Reshaping a minibinder against a DUF4440 domain protein from Kurthia

The binder covered a patch of helix, strand and loop on a DUF4440 domain-containing protein from Kurthia, where aromatic and aliphatic side chains lay among polar ones. All structures and binding outcomes described here were computed, and none was measured.

Target sequence: MMQIYDLEMRLQDYVYDEFDQMMDEDFIEFGTIGTQYTKQDQLNAIGKESPPTERFFRVEDYEERFVDESVILVTYKTTNILTKQQALRSSIWRKKEKDWKLFFHQGTLIK

Starting binder: MEEAVASVLAYVEAMSDERLERLIRFLEARSGRPPSHFYDPEEILFILEQAARELARRRRAARRR

Structure prediction before any mutation:
């Protein structure tokens, strides 16, 4: 079942207003290099200009697991098609009213 | 590392000048910011280095014509 697949994939588009809408106010991300980012950190990094030309990450092994009816754990593997660098990734989405919000993301580099 | 260099070069060599320039602008804008979702800082700088070298190579070749 892939209820939020399109939302997760749209994170690659780096559109400020979409990130702002999709990210939970309490969002936290652990980056692949052991850093931590808040929602505001991500919005600052994305900026409102210079969107990417295209999506550069291939996604494989995508799965959704309902933790309960309003919380989904997403797991997948990414390959940067330019560098071939791979990472395992997890996201937690939680439903607020009618919308799913990205609550947590973590990337772990595959060595 | 050699494999990653060859991969990035092959990819950017296939890009039009317009696509390559847009990629460079995107990467430059992120090189001075904390990396966001999916990208890490080393990866951004690595790709930017290869893309900028390719664009410079194209510009030198155009001047020799």
């Amino acid at each position: 079942m892939m209820q939020i697949y399109d939302l997760e994939m749209r994170l690659q588009d780096y559109v400020y207003d979409e990130f702002d809408q999709m990210m939970d106010e309490d969002f936290i991300e652990f980056g692949t290099i052991g850093t931590q980012y808040t929602k505001q950190d991500q919005l600052n990094a994305i900026g409102k200009e210079s969107p990417p030309t295209e999506r550069f990450f291939r996604v494989e092994d995508y799965e959704e697991r309902f933790v309960d009816e309003s919380v989904i754990l997403v797991t997948y593997k990414t390959t940067n098609i330019l560098t071939k660098q791979q990472a395992l990734r997890s996201s937690i989405w939680r439903k607020k009213e009618k919308d799913w919000k990205l609550f947590f993301h973590q990337g772990t580099l595959i060595k | 590392m050699e494999e990653a260099v060859a991969s990035v070069l092959a990819y950017v060599e296939a890009m039009s000048d317009e696509r390559l320039e847009r990629l460079i602008r995107f990467l430059e804008a992120r090189s001075g910011r904390p990396p966001s979702h999916f990208y890490d800082p080393e990866e951004i700088l690595f790709i930017l280095e290869q893309a900028a070298r390719e664009l410079a190579r194209r510009r030198r070749a155009a001047r020799r014509r």

The 65-residue binder had three helices, with a loop between the second and third lying across the target. Each design was made from, and compared with, the best one so far, called the reference.

Design 1. F26Y+H37Q changed Phe26, in the binder's second helix, which touched the target's Tyr14 and Pro52, and loop residue His37, which met the target's Leu11, Phe19 and His105 and hydrogen-bonded to its Glu29. The binder was predicted to be far looser than the reference. No reliable pose emerged, and the two changes could not be judged separately.

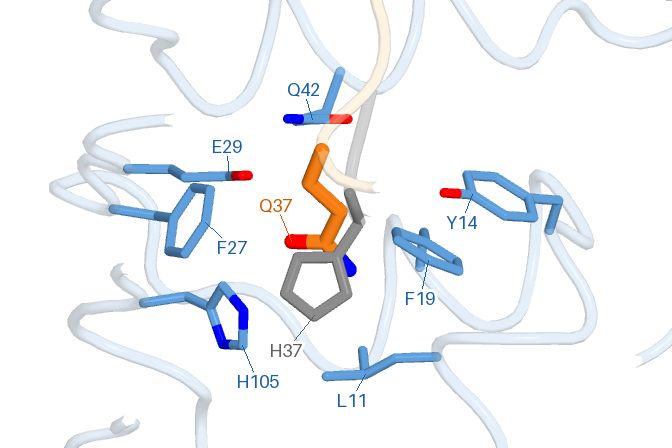
H37Q near the target's Leu11, Phe19, Glu29 and His105, with the old side chain gray, the new one orange and target residues blue. Dashes in these pictures mark polar contacts in a single prediction; some don't hold up in repeat predictions, and the text doesn't count them.

Design 2. Y39A removed a ring in the binder's loop that rested against the target's Tyr14 and Phe57. The predicted effect was weaker binding. The complex could not be modelled with confidence, but a methyl group presumably could not replace a ring between these aromatic neighbors.

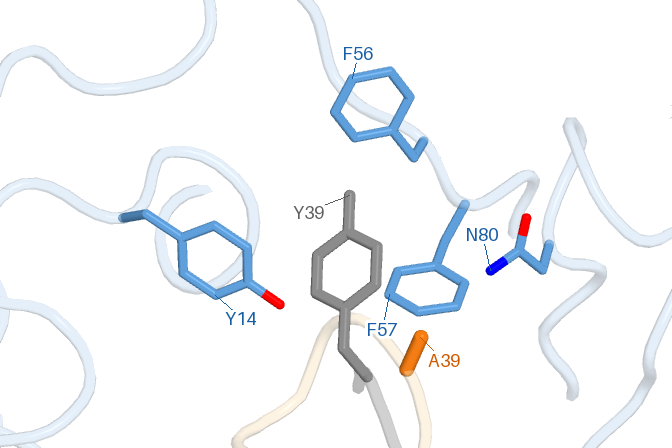
Y39A beside the target's Tyr14, Phe56 and Phe57.

Design 3. S36N+E43Y replaced the binder's loop residue Ser36, hydrogen-bonded to the target's Tyr14, and third-helix Glu43, hydrogen-bonded to the target's Asn80 and Thr83. Predicted binding was much worse than that of the reference. The binder's placement became uncertain, and either larger side chain might have disrupted the fit.

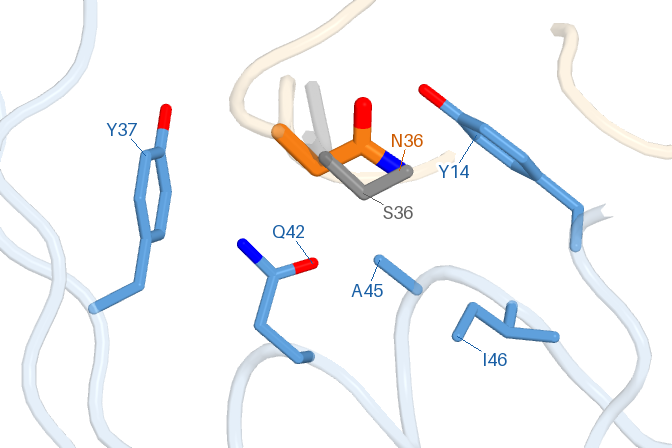
S36N near the target's Tyr14, Ala45 and Ile46.

Design 4. H37N changed only the binder's His37, whose ring sat among the target's Leu11, Phe19, Glu29 and His105. With the change present, the binder's hold was expected to loosen. No dependable pose was found; a short, polar amide probably filled this partly hydrophobic pocket poorly.

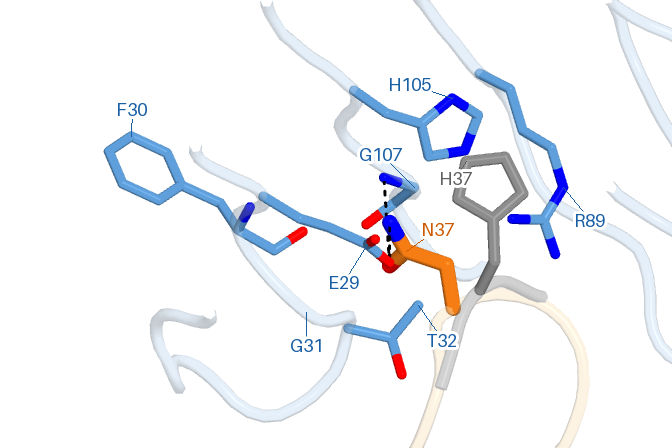
H37N near the target's Glu29, Arg89 and His105.

Design 5. D40E+E43R lengthened the binder's Asp40, a loop residue touching the target's Ile33, and reversed the charge of Glu43, the partner of the target's Asn80 and Thr83. Relative to the reference, it was predicted to bind far worse. With no trustworthy pose and both changes present, the cause stayed open.

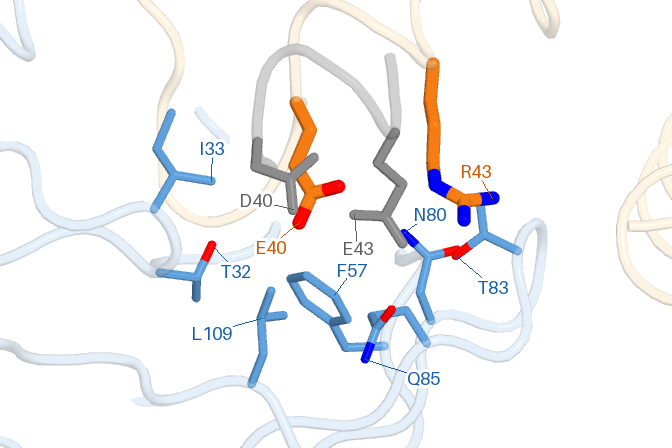
D40E+E43R near the target's Ile33, Asn80 and Thr83.

Design 6. H37Y put a larger ring in place of the binder's His37, which hydrogen-bonded to the target's Glu29. With it in place, the binder was predicted to outperform the reference. Tyrosine kept the backbone bonds to the target's Tyr14 and Gln42, traded the Glu29 hydrogen bond for one to His105, and reached Leu102. Fuller occupation of the pocket was a plausible reason, and this design became the reference.

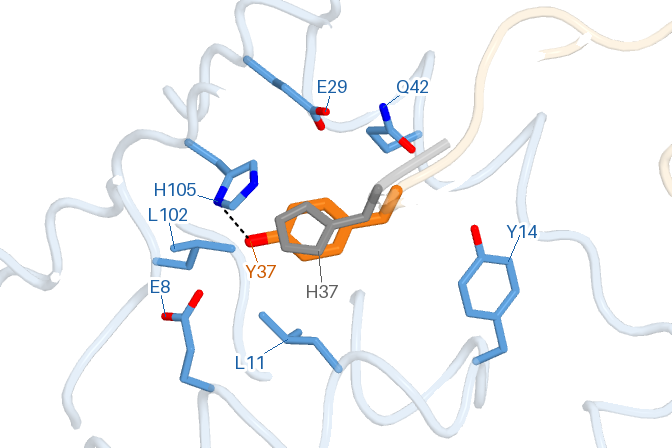
H37Y among the target's Leu11, Glu29, Leu102 and His105.

Design 7. V8A trimmed a residue in the binder's first helix that leaned on the target's Leu82 and Thr83 and shared a backbone hydrogen bond with Leu82. The binder was predicted to be looser than the reference. Alanine only grazed Leu82, and the binder's Ser7 lost its bond to that residue too, suggesting that valine's bulk had steadied the helix there.

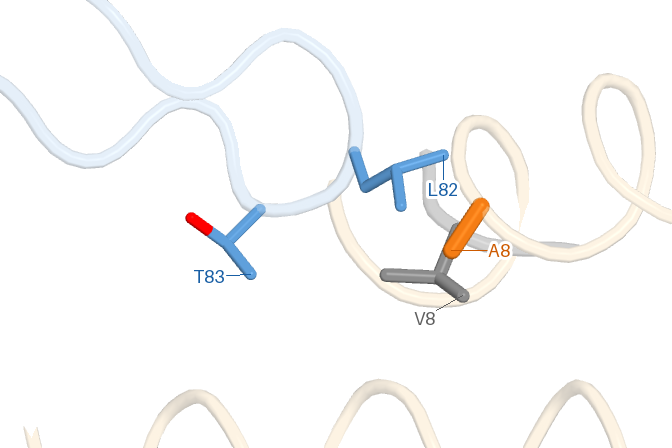
V8A facing the target's Leu82 and Thr83.

Design 8. F38I replaced a ring in the binder's loop that nestled among the target's Leu11, Gln12, Phe57 and Arg89. The computed effect was much weaker binding. No convincing pose remained. Isoleucine is also hydrophobic, so the site probably needed the ring's reach or flat face, which suits both aromatic and arginine neighbors.

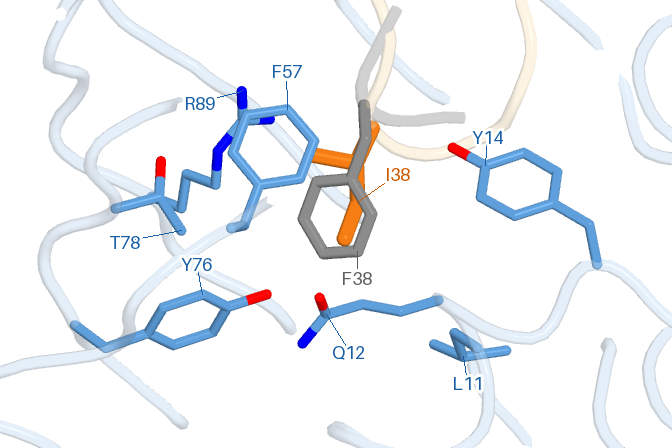
F38I among the target's Leu11, Gln12, Phe57 and Arg89.

Design 9. S7F+E43R removed hydrogen bonds from the binder's first-helix Ser7 to the target's Leu82 backbone and from Glu43 to the target's Asn80. Predicted binding fell far below that of the reference. The binder shifted: Phe7 met the target's Glu54, Arg43 met its Tyr14 and Phe56, and the binder's Val8 lost its backbone bond to Leu82. Either bulky newcomer might have forced the move.

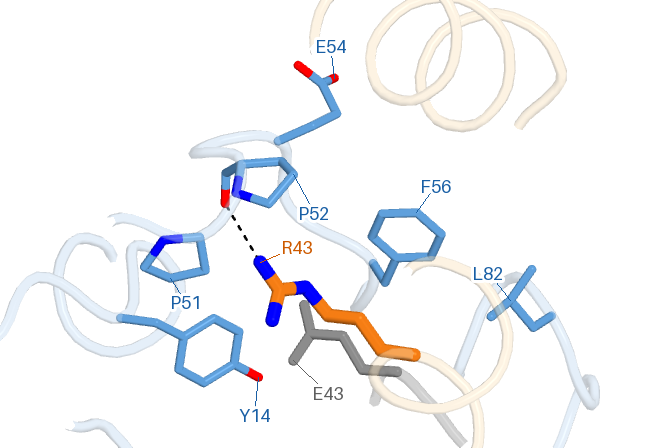
E43R near the target's Tyr14 and Phe56, with the old binder laid onto the new pose.

Design 10. R22F+F38K changed the binder's second-helix Arg22, which touched the target's Thr53, and Phe38, beside the target's Leu11, Phe57 and Arg89. The binder's hold was expected to loosen greatly. The pose was unresolved. Lysine may have been unwelcome next to the like-charged Arg89, although R22F could have contributed.

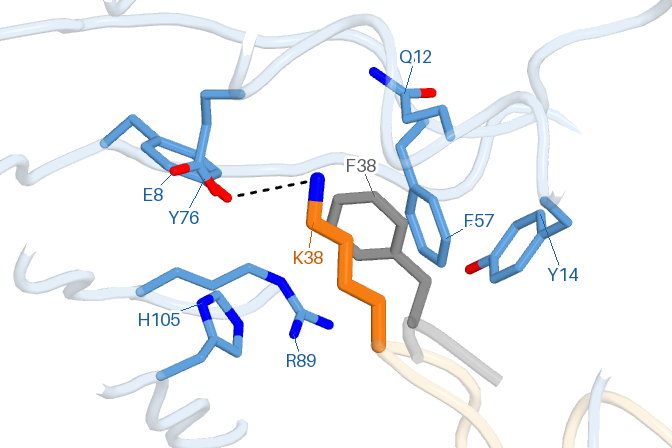
F38K near the target's Gln12, Phe57 and Arg89.

Design 11. R33I replaced a binder loop arginine that hydrogen-bonded to the target's Ala45 backbone and formed a salt bridge with its Glu49. Relative to the reference, the design was predicted to bind worse. Isoleucine still touched Ala45 but could form neither polar link, which likely explained the loss.

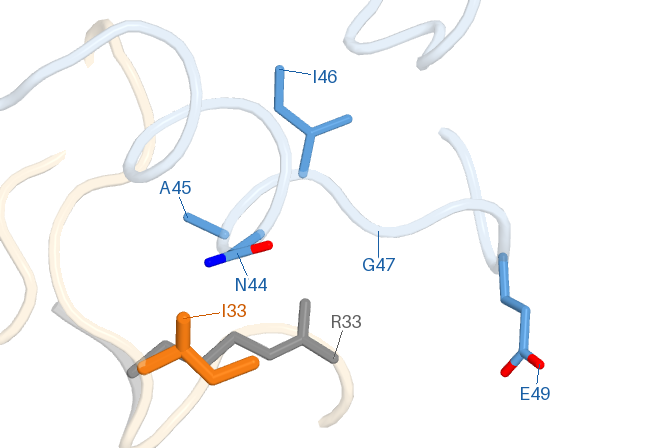
R33I beside the target's Ala45 and Glu49.

Design 12. I47M exchanged a branched side chain in the binder's third helix, set against the target's Leu82 and Thr83, for a flexible one. The binder was predicted to underperform the reference. Methionine kept Thr83 but lost Leu82, so isoleucine's shape seemed the better match, though contacts elsewhere also changed.

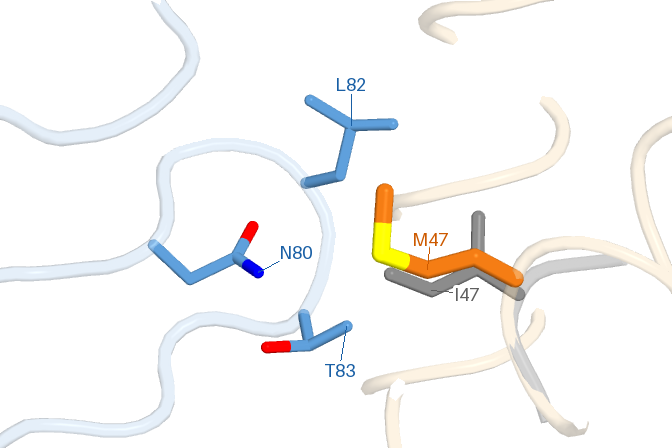
I47M facing the target's Leu82 and Thr83.

Design 13. A4I+R33Y enlarged the binder's first-helix Ala4, which scarcely reached the target's Thr83, and replaced Arg33, linked to the target's Ala45 and Glu49. The binder was predicted to be looser than the reference. Ile4 settled against Thr83, while Tyr33 found no lasting partner. Losing arginine was the likelier cause, given design 11, but A4I was not tested alone.

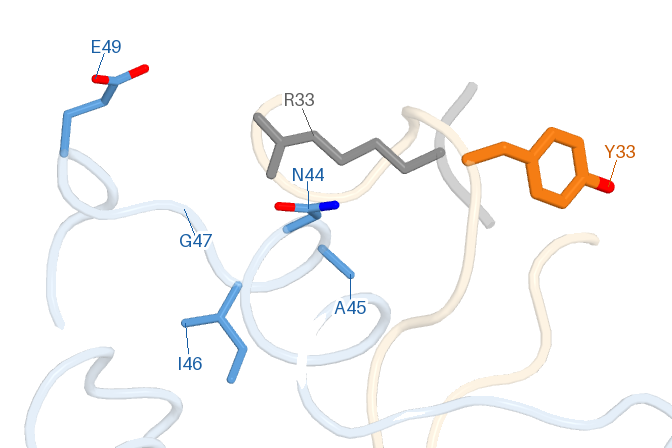
R33Y near the target's Ala45 and Glu49.

Design 14. A4T put a small, branched side chain at the binder's Ala4, just at the edge of contact with the target's Thr83. The predicted effect was stronger binding. Thr4 rested against Thr83, perhaps closing a small gap, although contacts along the binder's second helix also rearranged. This design became the reference, carrying A4T+H37Y.

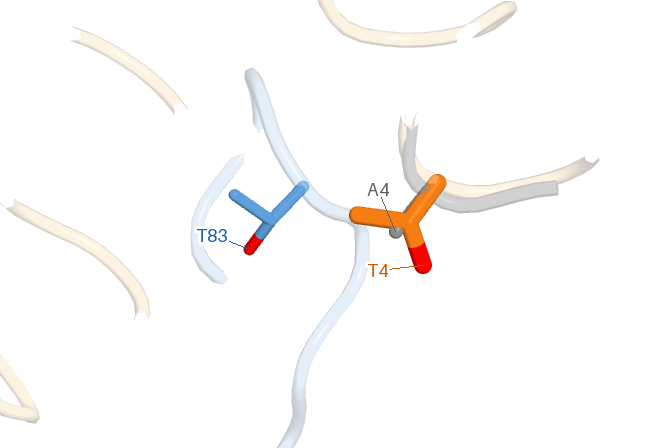
A4T beside the target's Thr83.

Design 15. Y37M+F38L removed both the binder's Tyr37, hydrogen-bonded to the target's His105, and Phe38, which touched the target's Leu11, Phe57, Tyr76 and Arg89. Predicted binding was far worse than that of the reference. No credible pose was obtained. The result echoed the earlier losses of Phe38 but did not isolate either change.

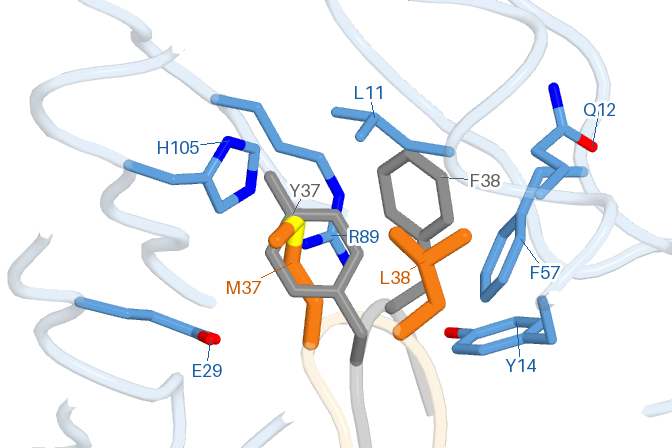
Y37M+F38L among the target's Leu11, Phe57, Arg89 and His105.

Design 16. S36V+Y37M changed the binder's Ser36, by now only brushing the target's Tyr14, and Tyr37, seated among the target's Leu11, Phe19, Glu29 and His105. The binder's hold was expected to tighten. Val36 spread across the target's Tyr14, Ala45 and Ile46, while Met37 met its Leu11, Phe27, Glu29 and His105 and made backbone bonds to Tyr14 and Gln42. Added hydrophobic contact probably helped, though neither change could claim the gain alone. Methionine's acceptance here pointed to F38L as the likelier problem in design 15. Both changes were kept.

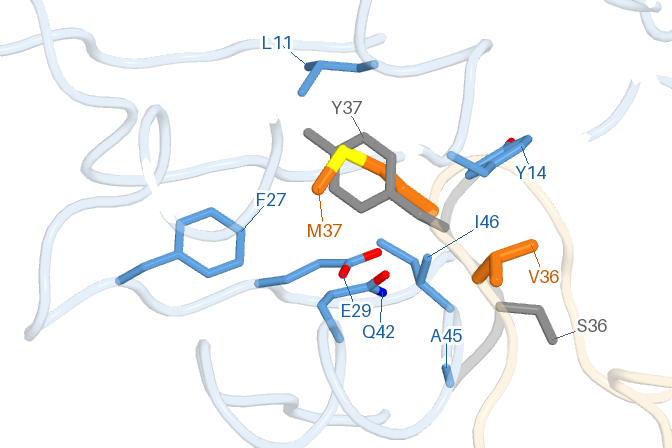
S36V+Y37M among the target's Leu11, Tyr14, Phe27, Ala45 and Ile46.

Design 16 was the best overall. It differed from the start by A4T+S36V+H37M, had a confidently modelled interface, and was predicted to bind far better.

Final binder: MEETVASVLAYVEAMSDERLERLIRFLEARSGRPPVMFYDPEEILFILEQAARELARRRRAARRR

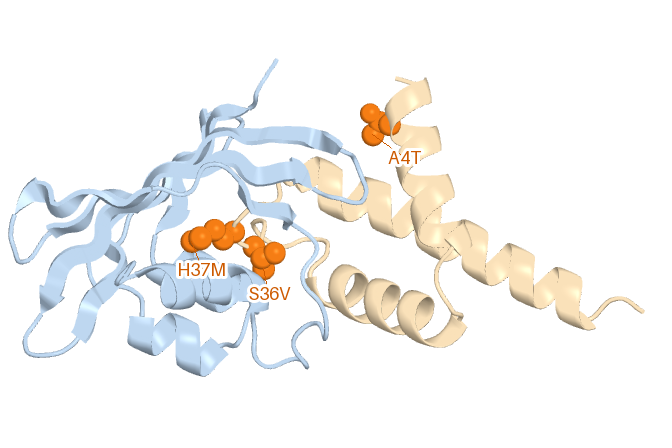
The final complex, with the target pale blue, the binder pale orange and side chains differing from the start as orange spheres.

The predictions favored an interface centered on the binder's loop. They favored phenylalanine at 38, beside the target's Phe57 and Arg89, and tyrosine at 39, against its Tyr14 and Phe57. Position 37 suited a sizeable, largely hydrophobic side chain: tyrosine, or methionine together with valine at 36. Position 33 suited arginine, which could bond to the target's Ala45 backbone. Around the target's Leu82 and Thr83, the predictions favored the branched binder residues Thr4, Val8 and Ile47.

They disfavored short amides at binder position 37, shrinking 8 or 39, methionine at 47, and replacing Arg33 or Phe38. Every design that replaced the binder's Glu43 was also predicted to bind far worse, but each carried another change, so that warning was less certain.